A tryptophan sits at the very end of our target, an SRPBCC domain-containing protein from Actinomycetes. Its broad ring belongs to a site built mostly from loops and a helical stretch, and facing that site we have a three-helix minibinder of 92 residues. Every structure and every change in binding we discuss is predicted by computer, not measured.

Here is the target: MVSTERGYSTSYVVHQSPEEVTAAVLDVRNWWTGQIDGPTDEVGAEFTYRHPPQHYSRQRVVELEPGHRVVWRVTDSRLAFVSEPAEWTGSTIMFEIAPVADGTELRFTHVGLVPDVECYDACSTAWLHYVNGSLHSLITTGTGLPDPW

And here is the starting binder: EKEEKEEKKIRKEMKKLFKKFMKKNYRKLRRIYRRVKRKYAGSGDENEFKLEVYRKLYKVYKKDFGENEENHFLSYYFAAKIIKYFAKHDKD

In silico complex, binder last:
């Protein structure tokens, strides 16, 4: 199994503990911009992300292992800027957390978001900002950059 | 349906705004791309390169569009297209 066939992926290492990284991931409102409605921090929770008029999606937390992984299933979506607006529906968003020699590794994967998907370029640029920018800042400084605009 | 018609309008408008933004800011955007590319020459960290281009491009975007919440996704759309454009057409 190769990561590029799986979906868009990015990773980094921080000095914070796996538990601190997990807590930051679950604190979605402080790193992922837009209007977040619903609970984000327990298995079975469903939350919506809205950035009108371009983006609506609903995520269900399907796995939560503190210090190890958080997994979302995208259960509904409407991306107004692509020809198939439900493009995200059925995809999986994974946060994999593990201790490594120099700290804690966070690996983000959006399963199904591959280069052939119409939104890939815009969506991967957005994920780069949110995961490597905003979430990284939340983990390392306590302050995210969820809405630089 | 009504939603599909509205979405087609949104897509057309986004393309129109991108063309206008690119035409108005071409020299500035090219300068940003080239400067950041030189900074990361030899480092190999594609994510750091792209993130810095996005951050600098966003300052240009913000000047034209302000901090309008409804248009903030445009900055990602623009960034992706601009990086692709210069990677293809500015290989010097």
């Amino acid at each position: 199994m190769v990561s590029t066939e799986r979906g868009y992926s990015t990773s980094y290492v921080v000095h914070q503990s796996p538990e601190e990284v997990t807590a930051a991931v679950l604190d979605v409102r402080n790193w992922w911009t837009g209007q977040i409605d619903g609970p984000t921090d327990e298995v079975g929770a469903e939350f919506t992300y809205r950035h009108p008029p371009q983006h609506y999606s609903r995520q269900r937390v399907v796995e939560l292992e503190p210090g190890h992984r958080v997994v979302w299933r995208v259960t509904d979506s409407r991306l107004a800027f692509v020809s198939e607006p439900a493009e995200w529906t059925g995809s999986t968003i994974m946060f994999e957390i593990a201790p490594v020699a120099d700290g804690t590794e966070l690996r983000f994967t959006h399963v199904g978001l591959v280069p052939d998907v119409e939104c890939y370029d815009a969506c991967s640029t957005a994920w780069l900002h949110y995961v490597n920018g905003s979430l990284h800042s939340l983990i390392t400084t306590g302050t995210g950059l969820p809405d630089p605009w | 349906e009504k939603e599909e018609k509205e979405e087609k309008k949104i897509r057309k408008e986004m393309k129109k705004l991108f063309k206008k933004f690119m035409k108005k800011n071409y020299r500035k955007l090219r300068r940003i791309y080239r400067r950041v590319k030189r900074k990361y020459a030899g480092s190999g960290d594609e994510n750091e390169f792209k993130l810095e281009v996005y951050r600098k491009l966003y300052k240009v975007y913000k000047k034209d569009f302000g901090e309008n919440e409804e248009n903030h996704f445009l900055s990602y759309y623009f960034a992706a297209k601009i990086i692709k454009y210069f990677a293809k057409h500015d290989k010097d």

Each trial makes its swaps in the working design, the best binder so far.

## Trial 1: Positions 14 and 76

We begin with M14→F in helix 1 and Y76→G in helix 3, and computed binding goes down. F14 keeps methionine's partners, the target's Q54 and F81. But Y76 lies against target T125, A126, H129 and Y130, hydrogen-bonding to the last, whereas glycine only grazes the surface. The missing ring is the likelier cause, though neither swap is tested alone.

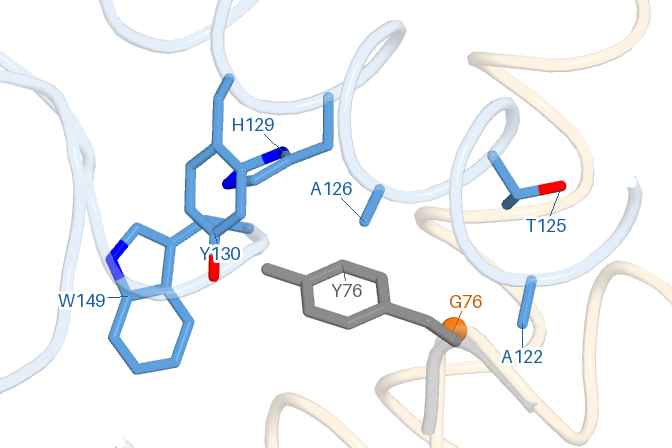
Y76→G near target T125, H129 and Y130, with the old side chain gray, the new residue orange and the target's residues blue. Only one of the repeated predictions is pictured each time, with dashes for its possible hydrogen bonds; the discussion ignores those that don't recur across predictions.

## Trial 2: Positions 54 and 77

With Y54→F in helix 2 and Y77→L in helix 3, computed binding holds steady. F54 still rests on the target's H129 and reaches P148, so the hydroxyl looks dispensable. L77 settles against target A122, which tyrosine hardly reaches. The extra contact brings no clear benefit, and we keep neither swap.

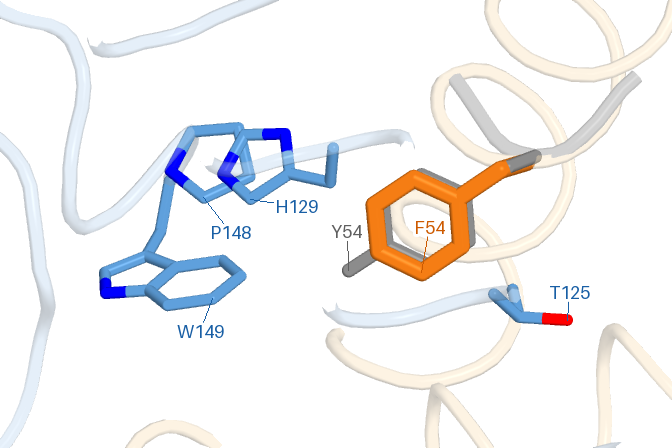
Y54→F beside target H129 and P148.

## Trial 3: Positions 10 and 80

Next come I10→V in helix 1 and A80→L in helix 3. Computed binding goes down. The shorter valine largely lets go of the target's P53 and A80. At the binder's own position 80, leucine adds target Y120 to alanine's contact with D121. Lost packing could be responsible, or a greasy side chain crowding a charged aspartate. Both swaps are dropped.

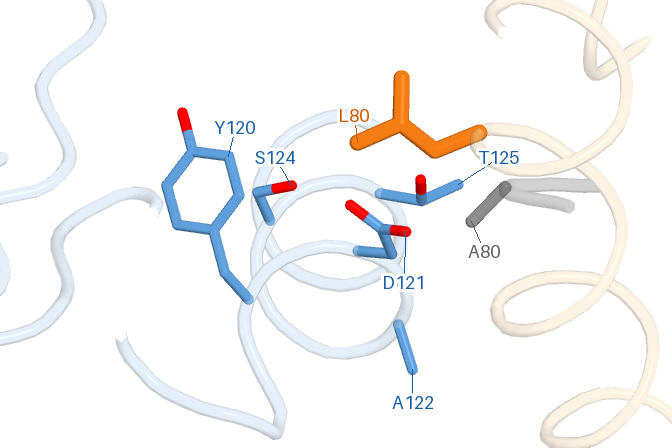
Binder A80→L beside target Y120 and D121.

## Trial 4: Positions 72 and 80

Pairing H72→N with A80→H, both in helix 3, leaves computed binding about level. Asparagine gives up histidine's close fit against the target's H51 and W149. Meanwhile, H80 meets target Y120 and hydrogen-bonds to D121, and binder R11 gains a salt bridge to target E118. Gains and losses may cancel, and the working design stands.

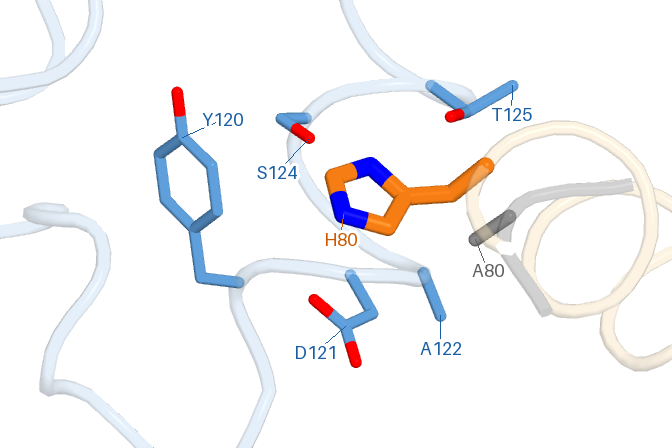
Binder A80→H with target Y120 and D121.

## Trial 5: Positions 80 and 84

Staying in helix 3, we try A80→Q and K84→R, and computed binding goes down. Both positions face the target's D121. Glutamine touches it, as alanine does, while arginine preserves lysine's salt bridge but loses its packing. Perhaps fit matters here as well as charge, although we cannot blame either swap alone. We discard the pair.

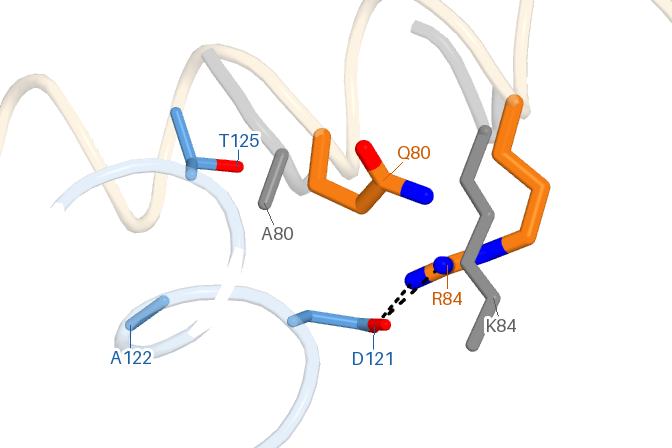
Binder A80→Q and K84→R around target D121.

## Trial 6: Positions 10 and 54

After I10→G and Y54→M, computed binding hardly moves, so neither is kept. Glycine loses hold of the target's P53 and A80, and methionine lies on target T125 instead of H129. Think back to trial 3: if position 10 can shed its whole side chain, the leucine at position 80 becomes the stronger suspect there.

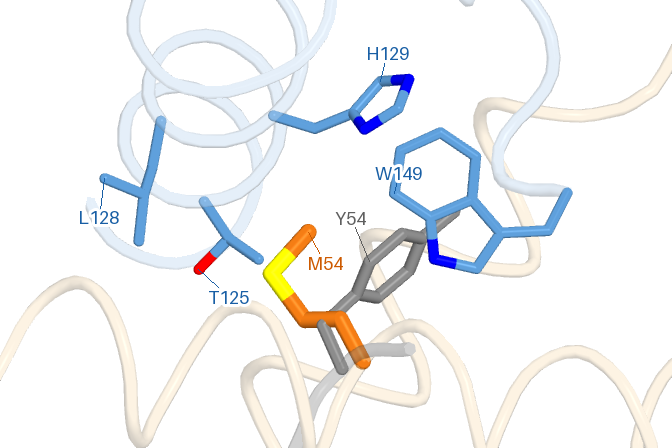
Y54→M near target T125 and H129.

## Trial 7: Positions 3 and 73

E3→R in helix 1 and F73→Y in helix 3 make no real difference to computed binding. Arginine replaces a salt bridge to the target's R78 with a meeting of like charges, which suggests that bridge is worth little. Y73 stays against target Q54 and F81 but leaves A122. The working design is unchanged.

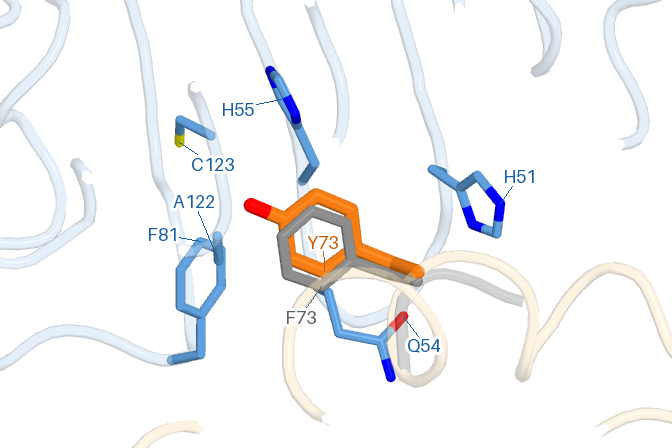
F73→Y among target Q54, F81 and A122.

## Trial 8: Positions 58 and 72

Now take Y58→M, in helix 2, with H72→L. Computed binding stays about the same. Methionine covers the target's P148 and W149 just as tyrosine does, hinting that a ring is optional here. Leucine retains target H51 and W149 and adds T33 and P148, but the wider contact earns the pair no place in the design.

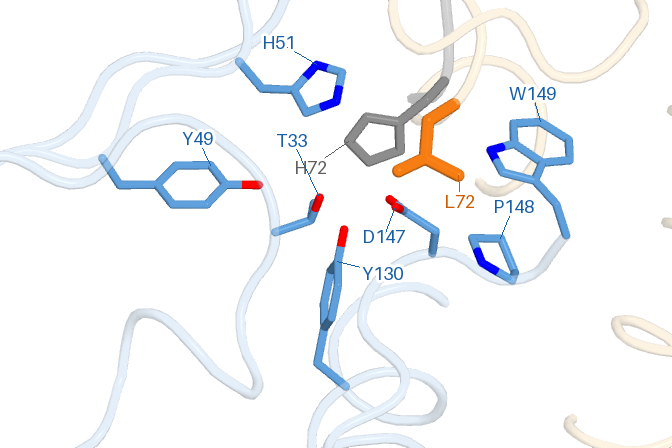
H72→L among target T33, H51, P148 and W149.

## Trial 9: Positions 11 and 58

When R11→I in helix 1 joins Y58→F, computed binding is essentially flat. Isoleucine still sits on the target's F81 and V82, though it cannot make arginine's hydrogen bond to the V82 backbone. Nonpolar contact may be enough there. F58 holds target P148 and slips off W149. Neither swap carries forward.

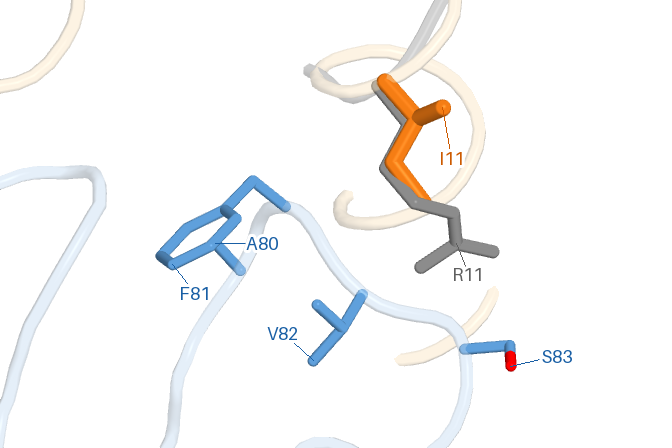
R11→I beside target F81 and V82.

## Trial 10: Positions 7 and 72

Two aromatic swaps, E7→Y in helix 1 and H72→F, leave computed binding much where it is. Tyrosine lies along the target's R78, A80 and P85 as glutamate does, minus the salt bridge. F72 keeps target H51 and trades W149 for D147. Both positions seem tolerant, and we stay with the working design.

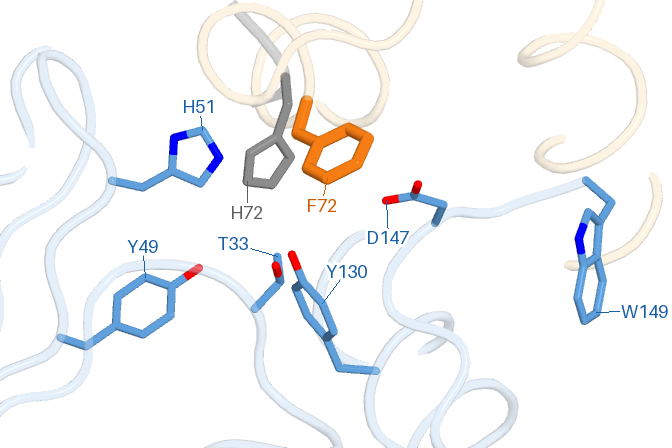
H72→F near target H51, D147 and W149.

## Trial 11: Positions 47 and 84

With N47→I in helix 2 and K84→H, computed binding goes down. Isoleucine touches the target's L128 and N132 but has no polar group to continue the hydrogen bond to T10. Histidine, shorter than lysine and usually neutral, forfeits the salt bridge to target D121. Either polar loss could matter, and both swaps are set aside.

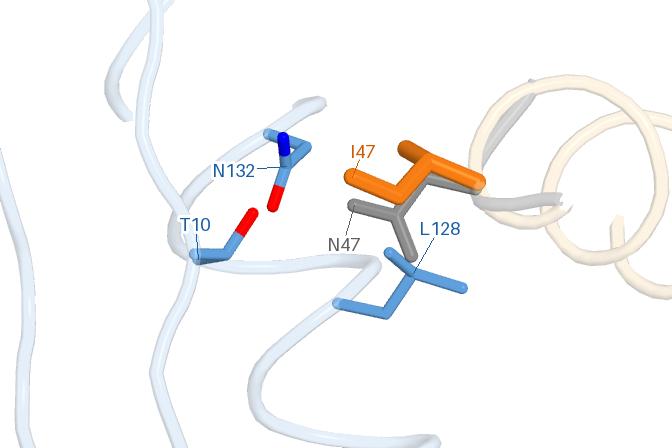
N47→I with target T10, L128 and N132.

## Trial 12: Positions 3 and 51

We combine E3→D with L51→H in helix 2, and down goes computed binding. The shorter aspartate loses the bridge to the target's R78, but trial 7 tolerates that loss. Suspicion therefore falls on position 51, where polar histidine keeps target L128 and N132 but misses leucine's contact with H129. We keep neither.

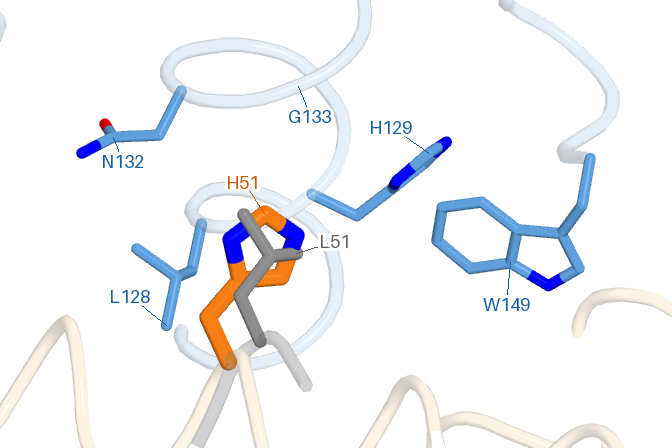
L51→H against target L128, H129 and N132.

## Trial 13: Positions 3 and 80

Here the swaps are E3→Q and A80→W, and computed binding goes down. Glutamine merely brushes the target's R78. Tryptophan presses on target D121 and A122 and even hydrogen-bonds to D121, so its contacts do not explain the drop. Since position 3 seems forgiving, this large ring may simply fit less well than alanine or histidine. The pair is dropped.

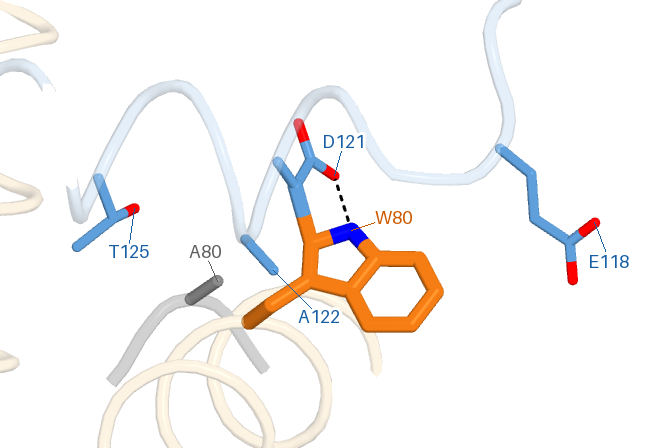
Binder A80→W beside target D121 and A122.

## Trial 14: Positions 7 and 70

For E7→D together with E70→R in helix 3, computed binding shows little change. Aspartate maintains the salt bridge to the target's R78 and the contact with its A80, but falls short of P85. Position 70 only skims target P52 and Q54 with either charge, which may be why reversal is tolerated. Nothing is adopted.

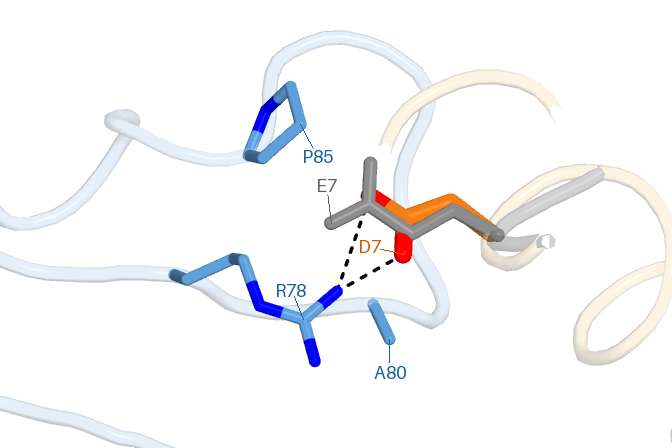
E7→D with target R78, A80 and P85.

## Trial 15: Positions 3 and 4

Early in helix 1, E3→D and E4→G leave computed binding roughly unchanged, and we pass on both. The glutamates bridge to and graze the target's R78, respectively, while their replacements make no lasting contact. Because E3→D also appears in trial 12, this strengthens the case against L51→H.

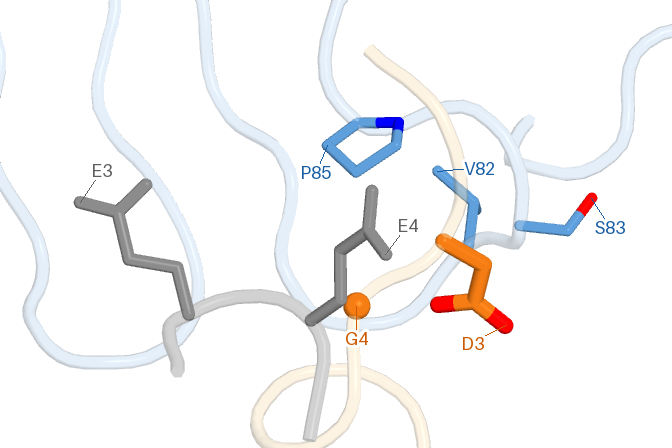
E3→D and E4→G, with the old binder overlaid on the new pose and target V82, S83 and P85 drawn.

## Trial 16: Positions 38 and 76

We try R38→K in helix 1 with Y76→F, and computed binding goes up. Position 38 has no lasting target contact before or after. F76 keeps the ring against the target's T125, A126, H129 and Y130, giving up the hydrogen bond to Y130. Plausibly, taking the hydroxyl out of water costs more than that bond repays, though K38 could contribute indirectly. Both swaps enter the working design.

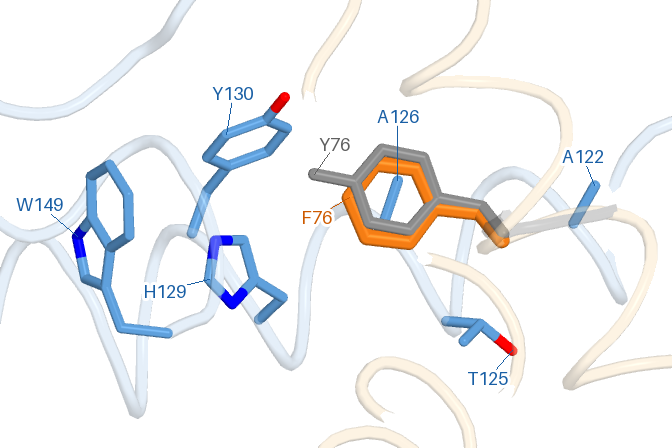
Y76→F against target T125, A126, H129 and Y130.

## Trial 17: Positions 1 and 58

With E1→H at the binder's tip and Y58→A, computed binding goes up. Neither residue at position 1 engages the target. In the working design Y58 rests only on target P148, whereas alanine meets both P148 and W149. Binder Y61 and H72 also close on W149, and binder Y54 gains target T125. Less bulk may let the tryptophan nestle closer, but that swap is not isolated. We carry both forward.

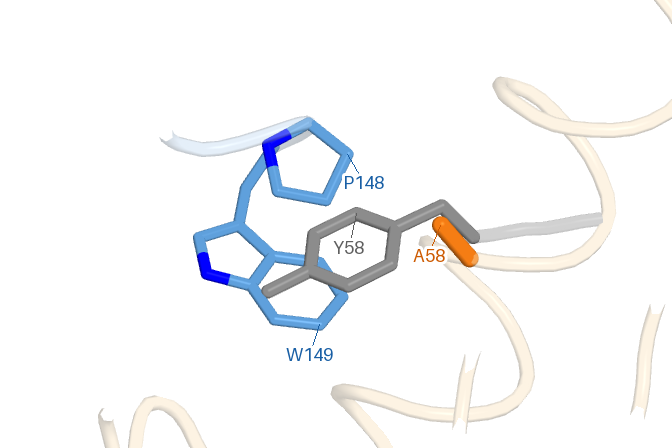
Y58→A beside target P148 and W149.

## Trial 18: Positions 72 and 73

The neighbouring swaps H72→R and F73→Y leave computed binding about even. Arginine exchanges histidine's hydrogen bonds to the target's D147 and W149 for a salt bridge with D147. Tyrosine gains a hydrogen bond to target H55 but again leaves A122. It looks like an even trade, and neither swap is kept.

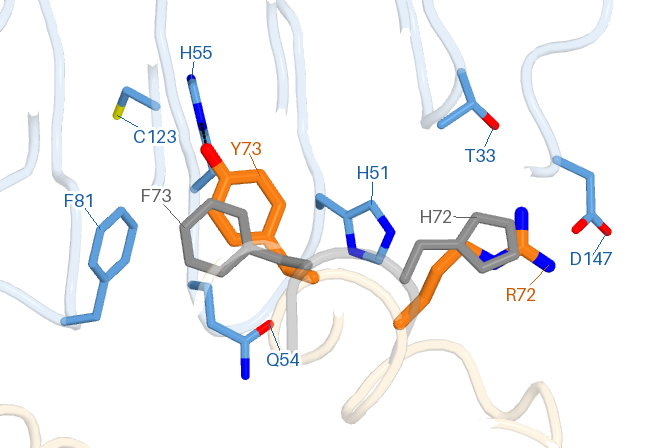
H72→R and F73→Y near target H51, H55, F81 and D147.

## What this target wants

The best design overall comes from trial 17 and carries E1→H, R38→K, Y58→A and Y76→F. Its computed binding is far above the start's, and its interface is predicted with confidence.

Here is its sequence: HKEEKEEKKIRKEMKKLFKKFMKKNYRKLRRIYRRVKKKYAGSGDENEFKLEVYRKLAKVYKKDFGENEENHFLSFYFAAKIIKYFAKHDKD

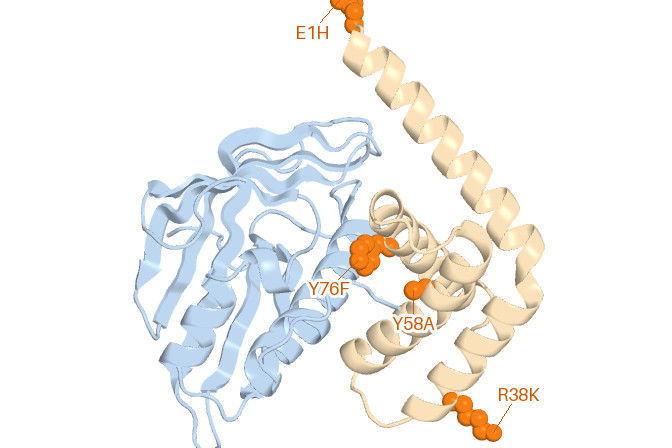
The final complex, with the target pale blue, the binder pale orange and side chains that differ from the start as orange spheres.

So what do the predictions favor? In helix 3, they favor a ring at position 76, preferably phenylalanine, against the target's T125, A126, H129 and Y130. Beside it, binder F73 covers target Q54 and F81, and binder H72 reaches target H51, D147 and W149, though both tolerate the alternatives tried. Opposite target D121, the favored pairing is a small alanine at 80 and a positive lysine at 84.

In helix 2, they favor polar N47 for the target's T10, nonpolar L51 for its L128 and H129, and a small residue at 58, apparently leaving room for target W149. Helix 1 lies across the target's R78 to P85 and accepts much more variety at positions 3, 7, 10 and 11.

Because the swaps come in pairs, the warnings are inferences. The predictions argue against stripping the ring from 76, putting histidine at 51, or abandoning the polar contacts at 47 and 84 together. They also disfavor leucine, glutamine or tryptophan at 80, where touching more of the target is no promise of stronger computed binding.